User: The target is [ribosomal protein bS18]-alanine N-acetyltransferase from Aerococcaceae.

Target sequence: MEYQVVPIKGRQLISPLKEQLLAFNQTFGWSVEQSEADFANEYSEYYCLVDKEMVLGYVGLHHVLDEASINHVYIQPDYRQQGLAHALINFVLTQLAYRQVKHLFLEVRANNQAAIRLYEASGFELLGRRNNYYQHPVEDALIYQKKVG

Starting minibinder: MLDEDFERAIEAIKKNPNPEERFERLIRKFLRSGDGDDPERRIQIYLFKRYFFPGDDKSDITI

Structure prediction before any mutation:
Amino acid sequence: MEYQVVPIKGRQLISPLKEQLLAFNQTFGWSVEQSEADFANEYSEYYCLVDKEMVLGYVGLHHVLDEASINHVYIQPDYRQQGLAHALINFVLTQLAYRQVKHLFLEVRANNQAAIRLYEASGFELLGRRNNYYQHPVEDALIYQKKVG
Amino acid sequence: MLDEDFERAIEAIKKNPNPEERFERLIRKFLRSGDGDDPERRIQIYLFKRYFFPGDDKSDITI
Repeated sequence: MEYQVVPIKGRQLISPLKEQLLAFNQTFGWSVEQSEADFANEYSEYYCLVDKEMVLGYVGLHHVLDEASINHVYIQPDYRQQGLAHALINFVLTQLAYRQVKHLFLEVRANNQAAIRLYEASGFELLGRRNNYYQHPVEDALIYQKKVG
Repeated sequence: MLDEDFERAIEAIKKNPNPEERFERLIRKFLRSGDGDDPERRIQIYLFKRYFFPGDDKSDITI
């Protein structure tokens, strides 16, 4: 399997990547309309892990000034547990450092131990906690920060 | 919870004819005027940015 990471601004998404991202974002509860609004957003960037034209996974983020915030990290079911999420996040961090981004933020469900382990192993540090931040089900969020570069 | 000052700023931005320019200007102001090491202030600025963008659900990860 040969793959590469393709960084692309949300406004520059075209077929066949765009349709795949629309479908994958629906797994996070984003409707097609919500995803298209995010793609039209000046600040939206997607880092797509691609084999030929197939998206194996991606990170969606907002990049505003010298800060960025992760929206989604997704790996397709058949490709999980192979270190691809680690590789993708490390690529994103390297690119953000090159582009002089200073801080990367994210939020995660407090009970998502796999994600928490991934972020802490990637050098993210706990910044704070927000009670009842998530719905369906209700759950606290942990807010993480990585000082980039 | 987002502070009332940040909530009012979001409403003012949404009514602005150039909301993206206003948003960036306010972010620069918040970053310059804040105590840079205060974790709670950093979280408030982060939440302010999240509220500007459309979407009902927050960030998530499936790996």

Expert: Every structure and binding outcome here is predicted by computation rather than measured.

User: The first round replaces the binder's L31 with lysine. What does L31K do?

Expert: It makes a far poorer predicted binder, so the start remains the working design. L31, in helix 2, only grazes the target's E67. With lysine the complex cannot be modelled reliably, so the contacts do not explain the drop.

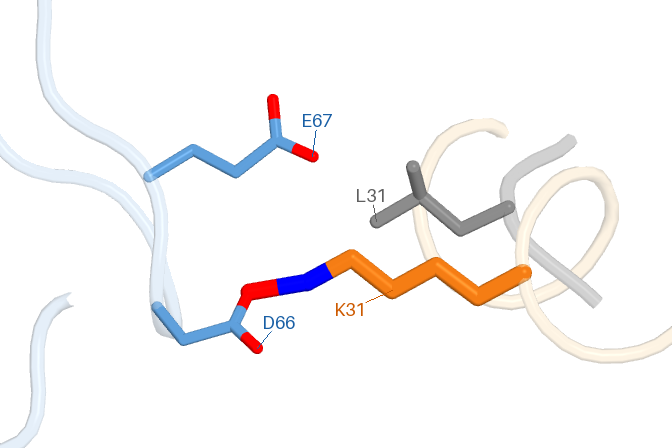
L31K is shown near target D66 and E67, with the old side chain gray, the new one orange and target residues blue. Throughout, dashed lines are the polar contacts of just the one model drawn; the text goes by what most predictions agree on, which may be fewer bonds.

User: What about D57G, in the loop after helix 3?

Expert: Predicted binding is about the same, and D57 stays. The aspartate brushes target G29 and W30, while the glycine brushes target E107 and Y133. Neither engages much, and new contacts from the binder's L47 and R50 bring no clear benefit.

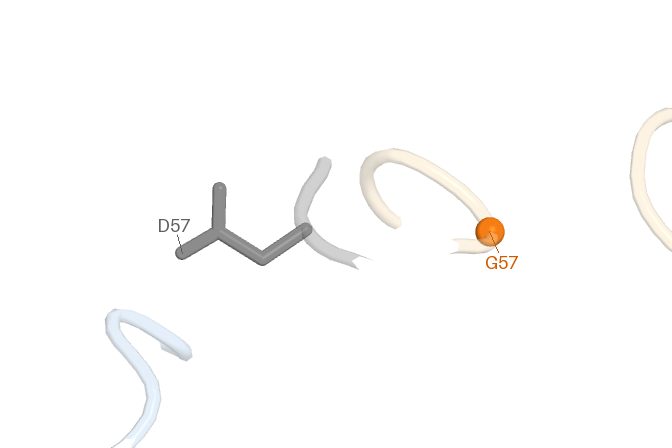
D57G is shown with the old binder laid onto the new pose.

User: And E24R, in helix 2?

Expert: Predicted binding is much weaker, so the replacement is dropped. E24 rests against target Y43 and hydrogen-bonds to it, despite lying near the negative target E42. Arginine might seem a better charge match, but it yields no dependable placement. The Y43 interaction may matter more than the repulsion.

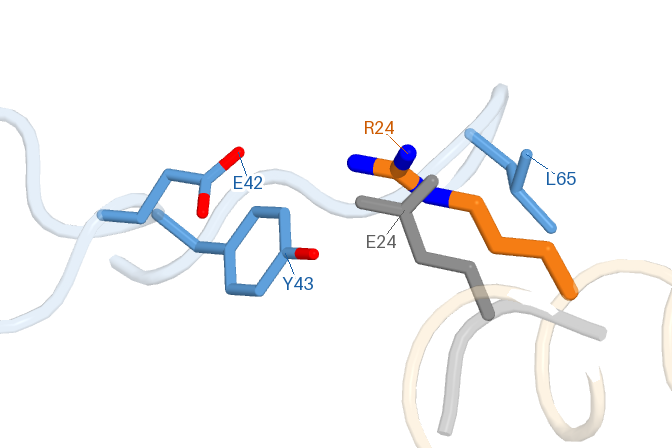
E24R is shown with target E42, Y43 and L65.

User: How does P54L, in helix 3, fare?

Expert: It is a better predicted binder and becomes the working design. Proline hardly reaches target A37, whereas leucine lies against target W30 and H62, whose rings plausibly suit a larger nonpolar side chain. Nearby, binder D57 gains hydrogen bonds to target W30 and Y133, although binder E40 loses its salt bridge to target R130.

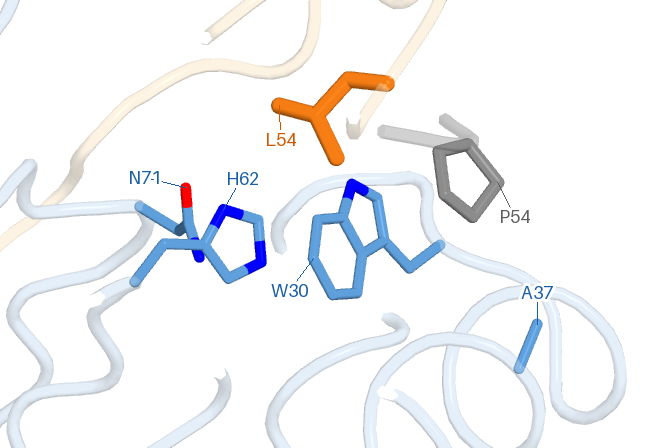
P54L is shown among target W30, A37, H62 and N71.

User: What happens with I45A and R50W together, both in helix 3?

Expert: The pair gives a much poorer predicted binder and is set aside. Beforehand, I45 lightly touches target E67, and R50 lightly touches target N71 and E107. Afterwards there is no trustworthy pose to read. Lost charge, added bulk or the shortened I45 could each contribute, but this round cannot separate them.

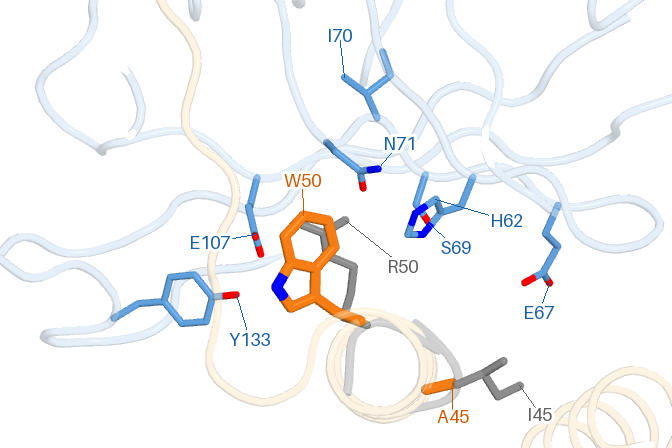
I45A and R50W are shown with target residues including E67, N71 and E107.

User: What about I27L in helix 2 with D57L in the loop?

Expert: Predicted binding is stronger, and both join P54L in the working design. L27 keeps the contact with target L65 and also reaches V64. L57 gives up aspartate's hydrogen bonds to target W30 and Y133, settling against W30 and Q34 instead. Broader nonpolar contact is a likely reason, though neither replacement can take the credit alone.

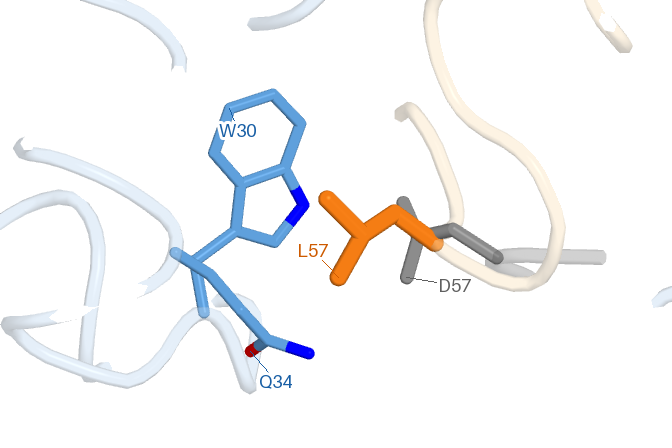
D57L is shown beside target W30 and Q34.

User: Does T62Q, in the binder's strand, change anything?

Expert: Predicted binding holds level, so T62 stays. Glutamine adds hydrogen bonding to target T27 while keeping the contacts with target F28 and Y74 and the backbone pairing with V73 and I75. That pairing, which either residue supplies, may be what counts here.

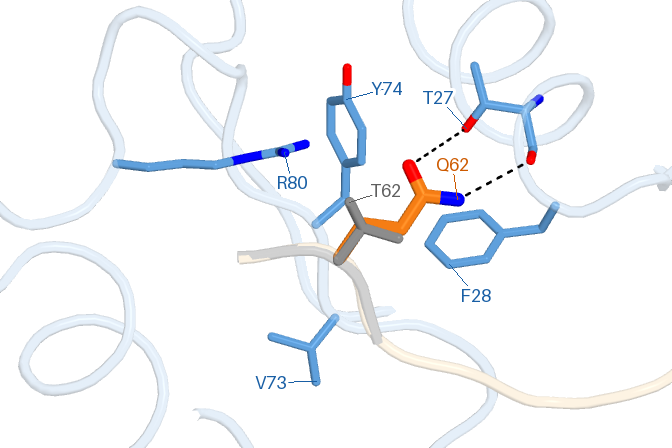
T62Q is shown with target T27, F28, V73 and Y74.

User: And F53M, in helix 3?

Expert: It is an equally good predicted binder, and F53 is retained. Methionine covers the same target residues as phenylalanine, Y43, H62 and V64, suggesting that a flexible hydrophobic chain can stand in for the ring. Extra contacts from binder R42 and R50 make no evident difference.

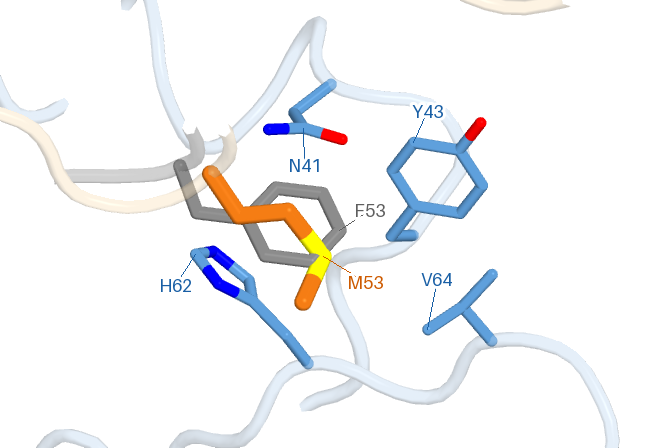
F53M is shown against target Y43, H62 and V64.

User: What comes of E24G in helix 2 with S59N in the loop?

Expert: Predicted binding is far weaker, and neither is kept. Glycine loses E24's hydrogen bond to target Y43 and its contact with Y43 and V64, and binder E20 also leaves Y43. N59 preserves serine's interactions with target N71, E107 and Y134. Together with E24R, this casts suspicion on position 24, but S59N cannot be cleared.

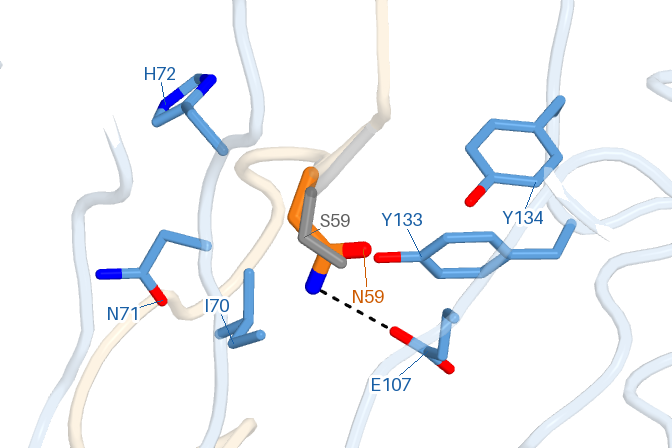
S59N is shown with target residues including N71, E107 and Y134.

User: How about K49M, in helix 3?

Expert: This is a better predicted binder, and M49 enters the working design. Lysine forms a salt bridge with target E67. Methionine trades it for close contact with target V64, E67, A68 and F105. That patch is largely nonpolar, so covering it is probably worth more than the charge pair. Binder L31 also gains contact with target L65, and binder D37 a salt bridge to target K147.

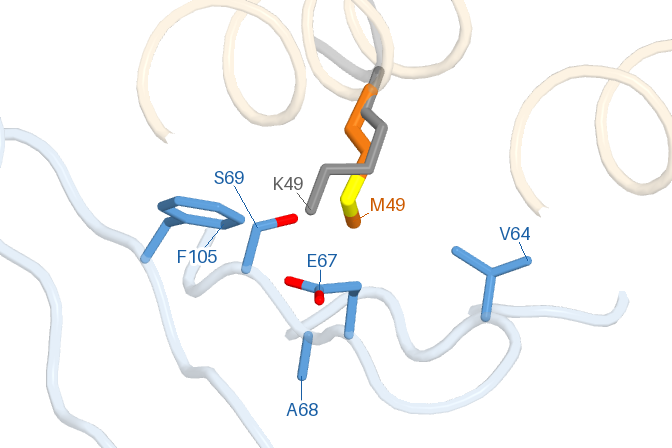
K49M is shown among target V64, E67, A68 and F105.

User: What do E20N and L31K do together in helix 2?

Expert: They leave predicted binding about where it is and are not adopted. N20 still touches target Y43 and adds hydrogen bonds to E42 and Y43. K31 exchanges contact with target L65 for salt bridges to D66 and E67, while the bridge from binder D37 to target K147 disappears. The gains and losses may cancel.

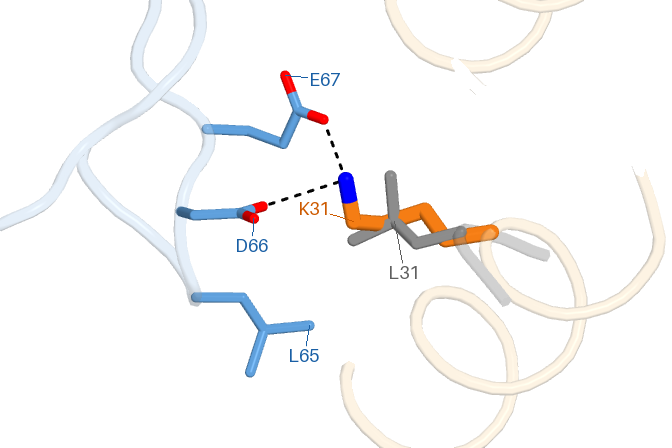
L31K is shown beside target L65, D66 and E67.

User: And R50Q, in helix 3?

Expert: There is no real change in predicted binding, so R50 stays. Arginine hydrogen-bonds to target S69, N71 and the I70 backbone, and forms a salt bridge with E107. Glutamine just hydrogen-bonds to target E107. The larger network appears dispensable, perhaps because polar groups pay for their bonds by giving up water.

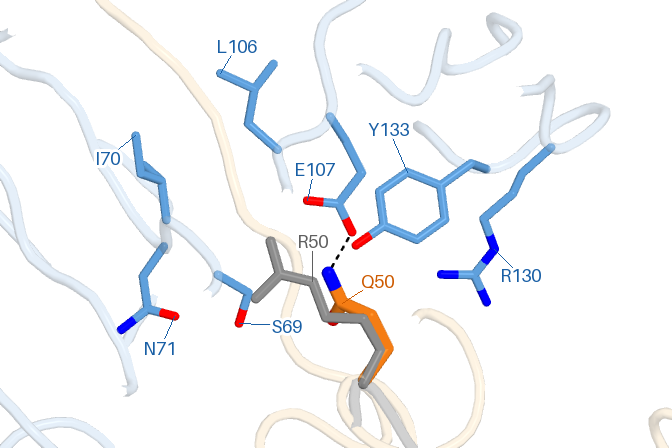
R50Q is shown with target S69, I70, N71 and E107.

User: What does L31K do alone in the current working design?

Expert: Predicted binding is essentially unchanged, and L31 stays. Lysine again swaps contact with target L65 for salt bridges to D66 and E67. The same replacement is very damaging in the starting design, so its effect depends on context. Possibly the replacements carried forward since then make the pose harder to upset.

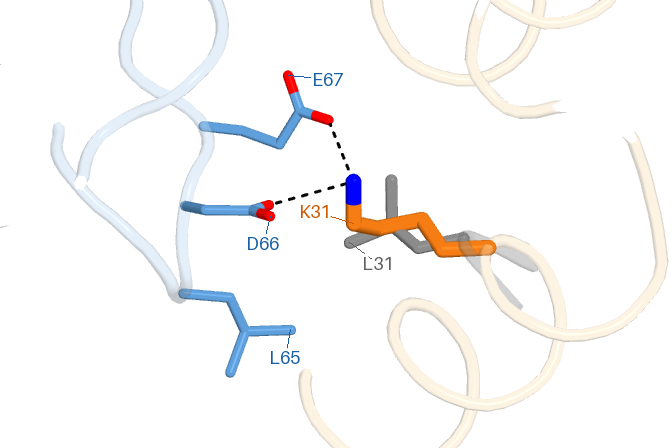
L31K is shown with target L65, D66 and E67.

User: What about I43A, in helix 3?

Expert: It is neither a better nor a poorer predicted binder, and I43 remains. Isoleucine leans on target L127, which alanine scarcely reaches, so that contact seems to contribute little.

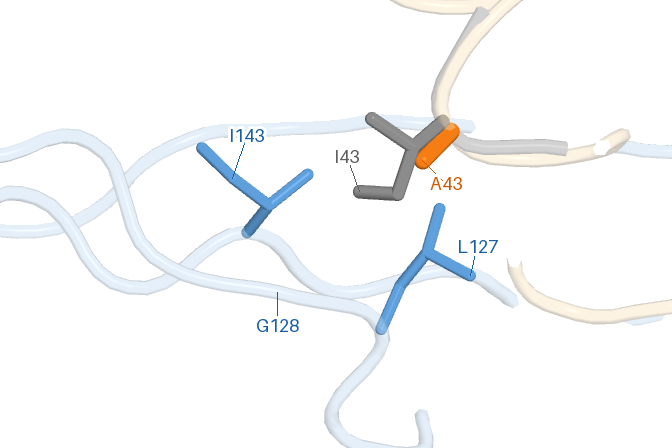
I43A is shown near target L127, G128 and I143.

User: And D37K, in the loop before helix 3?

Expert: Predicted binding stays much the same, and the working design keeps D37. Its salt bridge to target K147 vanishes, and lysine finds no lasting partner. A charge pair on a loop may be worth little when water competes for both groups.

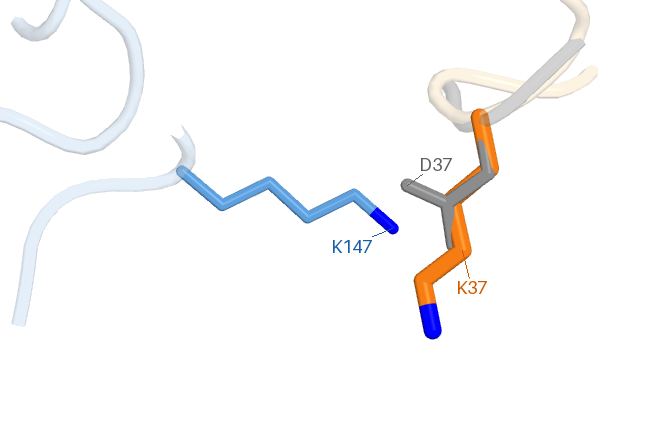
D37K is shown beside target K147.

User: How do R28H in helix 2 and L57R in the loop fare together?

Expert: They give a comparable predicted binder and are not carried forward. H28 touches target L65 as arginine does. R57 stays against target W30 and Q34 and adds a hydrogen bond to the Q34 backbone, its long carbon chain perhaps doing leucine's job. Binder E24 loses some contact with target Y43.

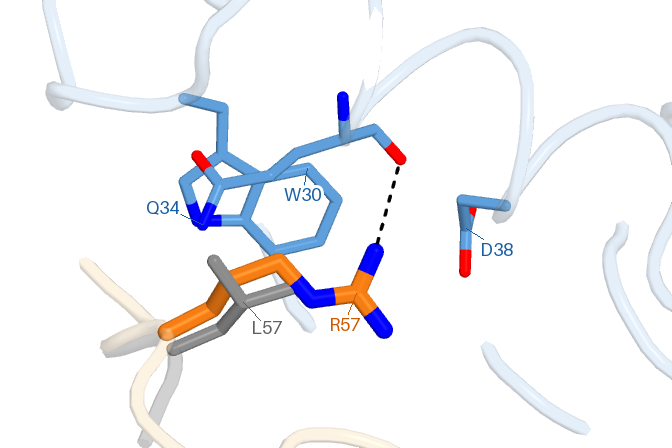
L57R is shown with target W30, Q34 and D38.

User: What does Y51S do in helix 3?

Expert: It has no clear effect on predicted binding, so Y51 stays. Tyrosine only skims target R130 and serine makes no consistent contact, which suggests a position on the fringe of the interface.

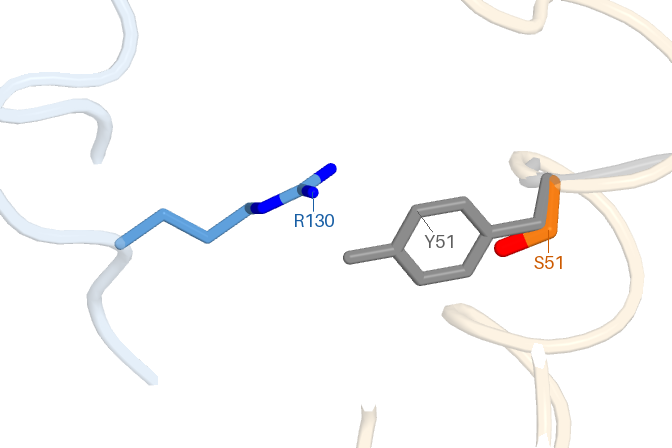
Y51S is shown near target R130.

User: And I45V, in the same helix?

Expert: Predicted binding is similar, and I45 is retained. Valine is one carbon smaller but still meets target E67 and F105. Binder L31 loses touch with target L65 at no apparent cost.

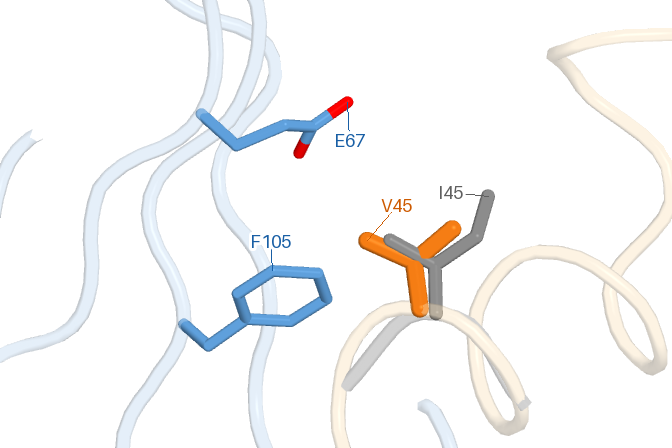
I45V is shown against target E67 and F105.

User: What about F53I with L54K, both in helix 3?

Expert: The result is a poorer predicted binder, so both are dropped. I53 keeps target Y43 and H62 but loses V64. K54 leaves target W30 for H62 and a hydrogen bond to N71. Binder M49 also loses target F105, and binder S59 its hydrogen bonds to target E107 and Y133. Reduced nonpolar coverage is a plausible cause, though the two replacements cannot be judged separately.

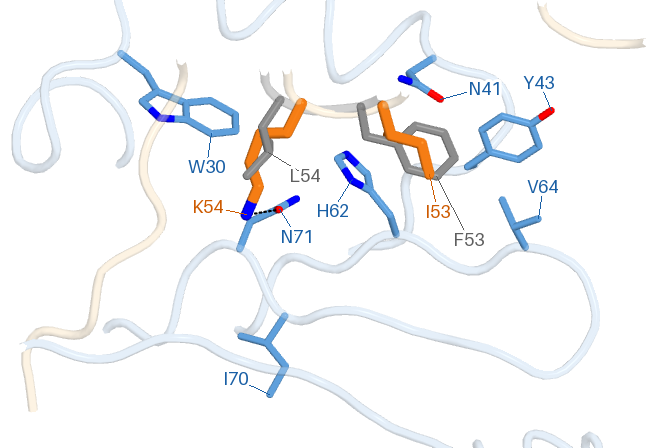
F53I and L54K are shown with target W30, Y43, H62, V64 and N71.

User: Which design comes out best, and what does this target want from a binder?

Expert: The best is the working design from round 10, carrying I27L, K49M, P54L and D57L. It is a far better predicted binder than the start, and its interface is modelled with confidence.

Final sequence: MLDEDFERAIEAIKKNPNPEERFERLLRKFLRSGDGDDPERRIQIYLFMRYFFLGDLKSDITI

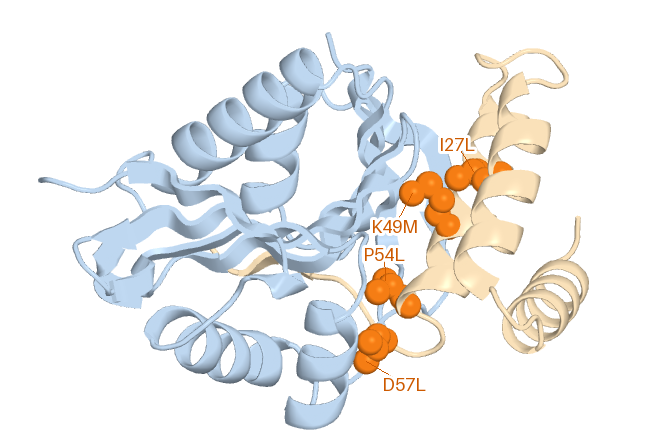
The whole final complex is shown with the target pale blue, the binder pale orange and the side chains that differ from the start as orange spheres.

The predictions favor nonpolar coverage of two target regions. Around target V64, L65, A68 and F105, they favor methionine over lysine at binder position 49, alongside L27 and either phenylalanine or methionine at 53. At target W30, they favor leucine over proline at 54, with a long side chain at 57. M49 and L54 each help as single replacements, while L27 and L57 are supported only as a pair.

Binder residues 60 to 62 pair their backbone with target N71, V73 and I75, while I61 and I63 meet hydrophobic target side chains. Binder Y46 and R42 also make extensive contacts, around target F105 and H103 respectively. Of these positions only 62 is varied, so their importance is inferred from the structure.

Extra hydrogen bonds or salt bridges at binder positions 20, 31 and 62 bring little predicted gain, and 37, 43, 45, 50 and 51 each tolerate the single replacement tried. The predictions favor keeping E24 against target Y43, and avoiding E24R and the pairs E24G with S59N, I45A with R50W, and F53I with L54K.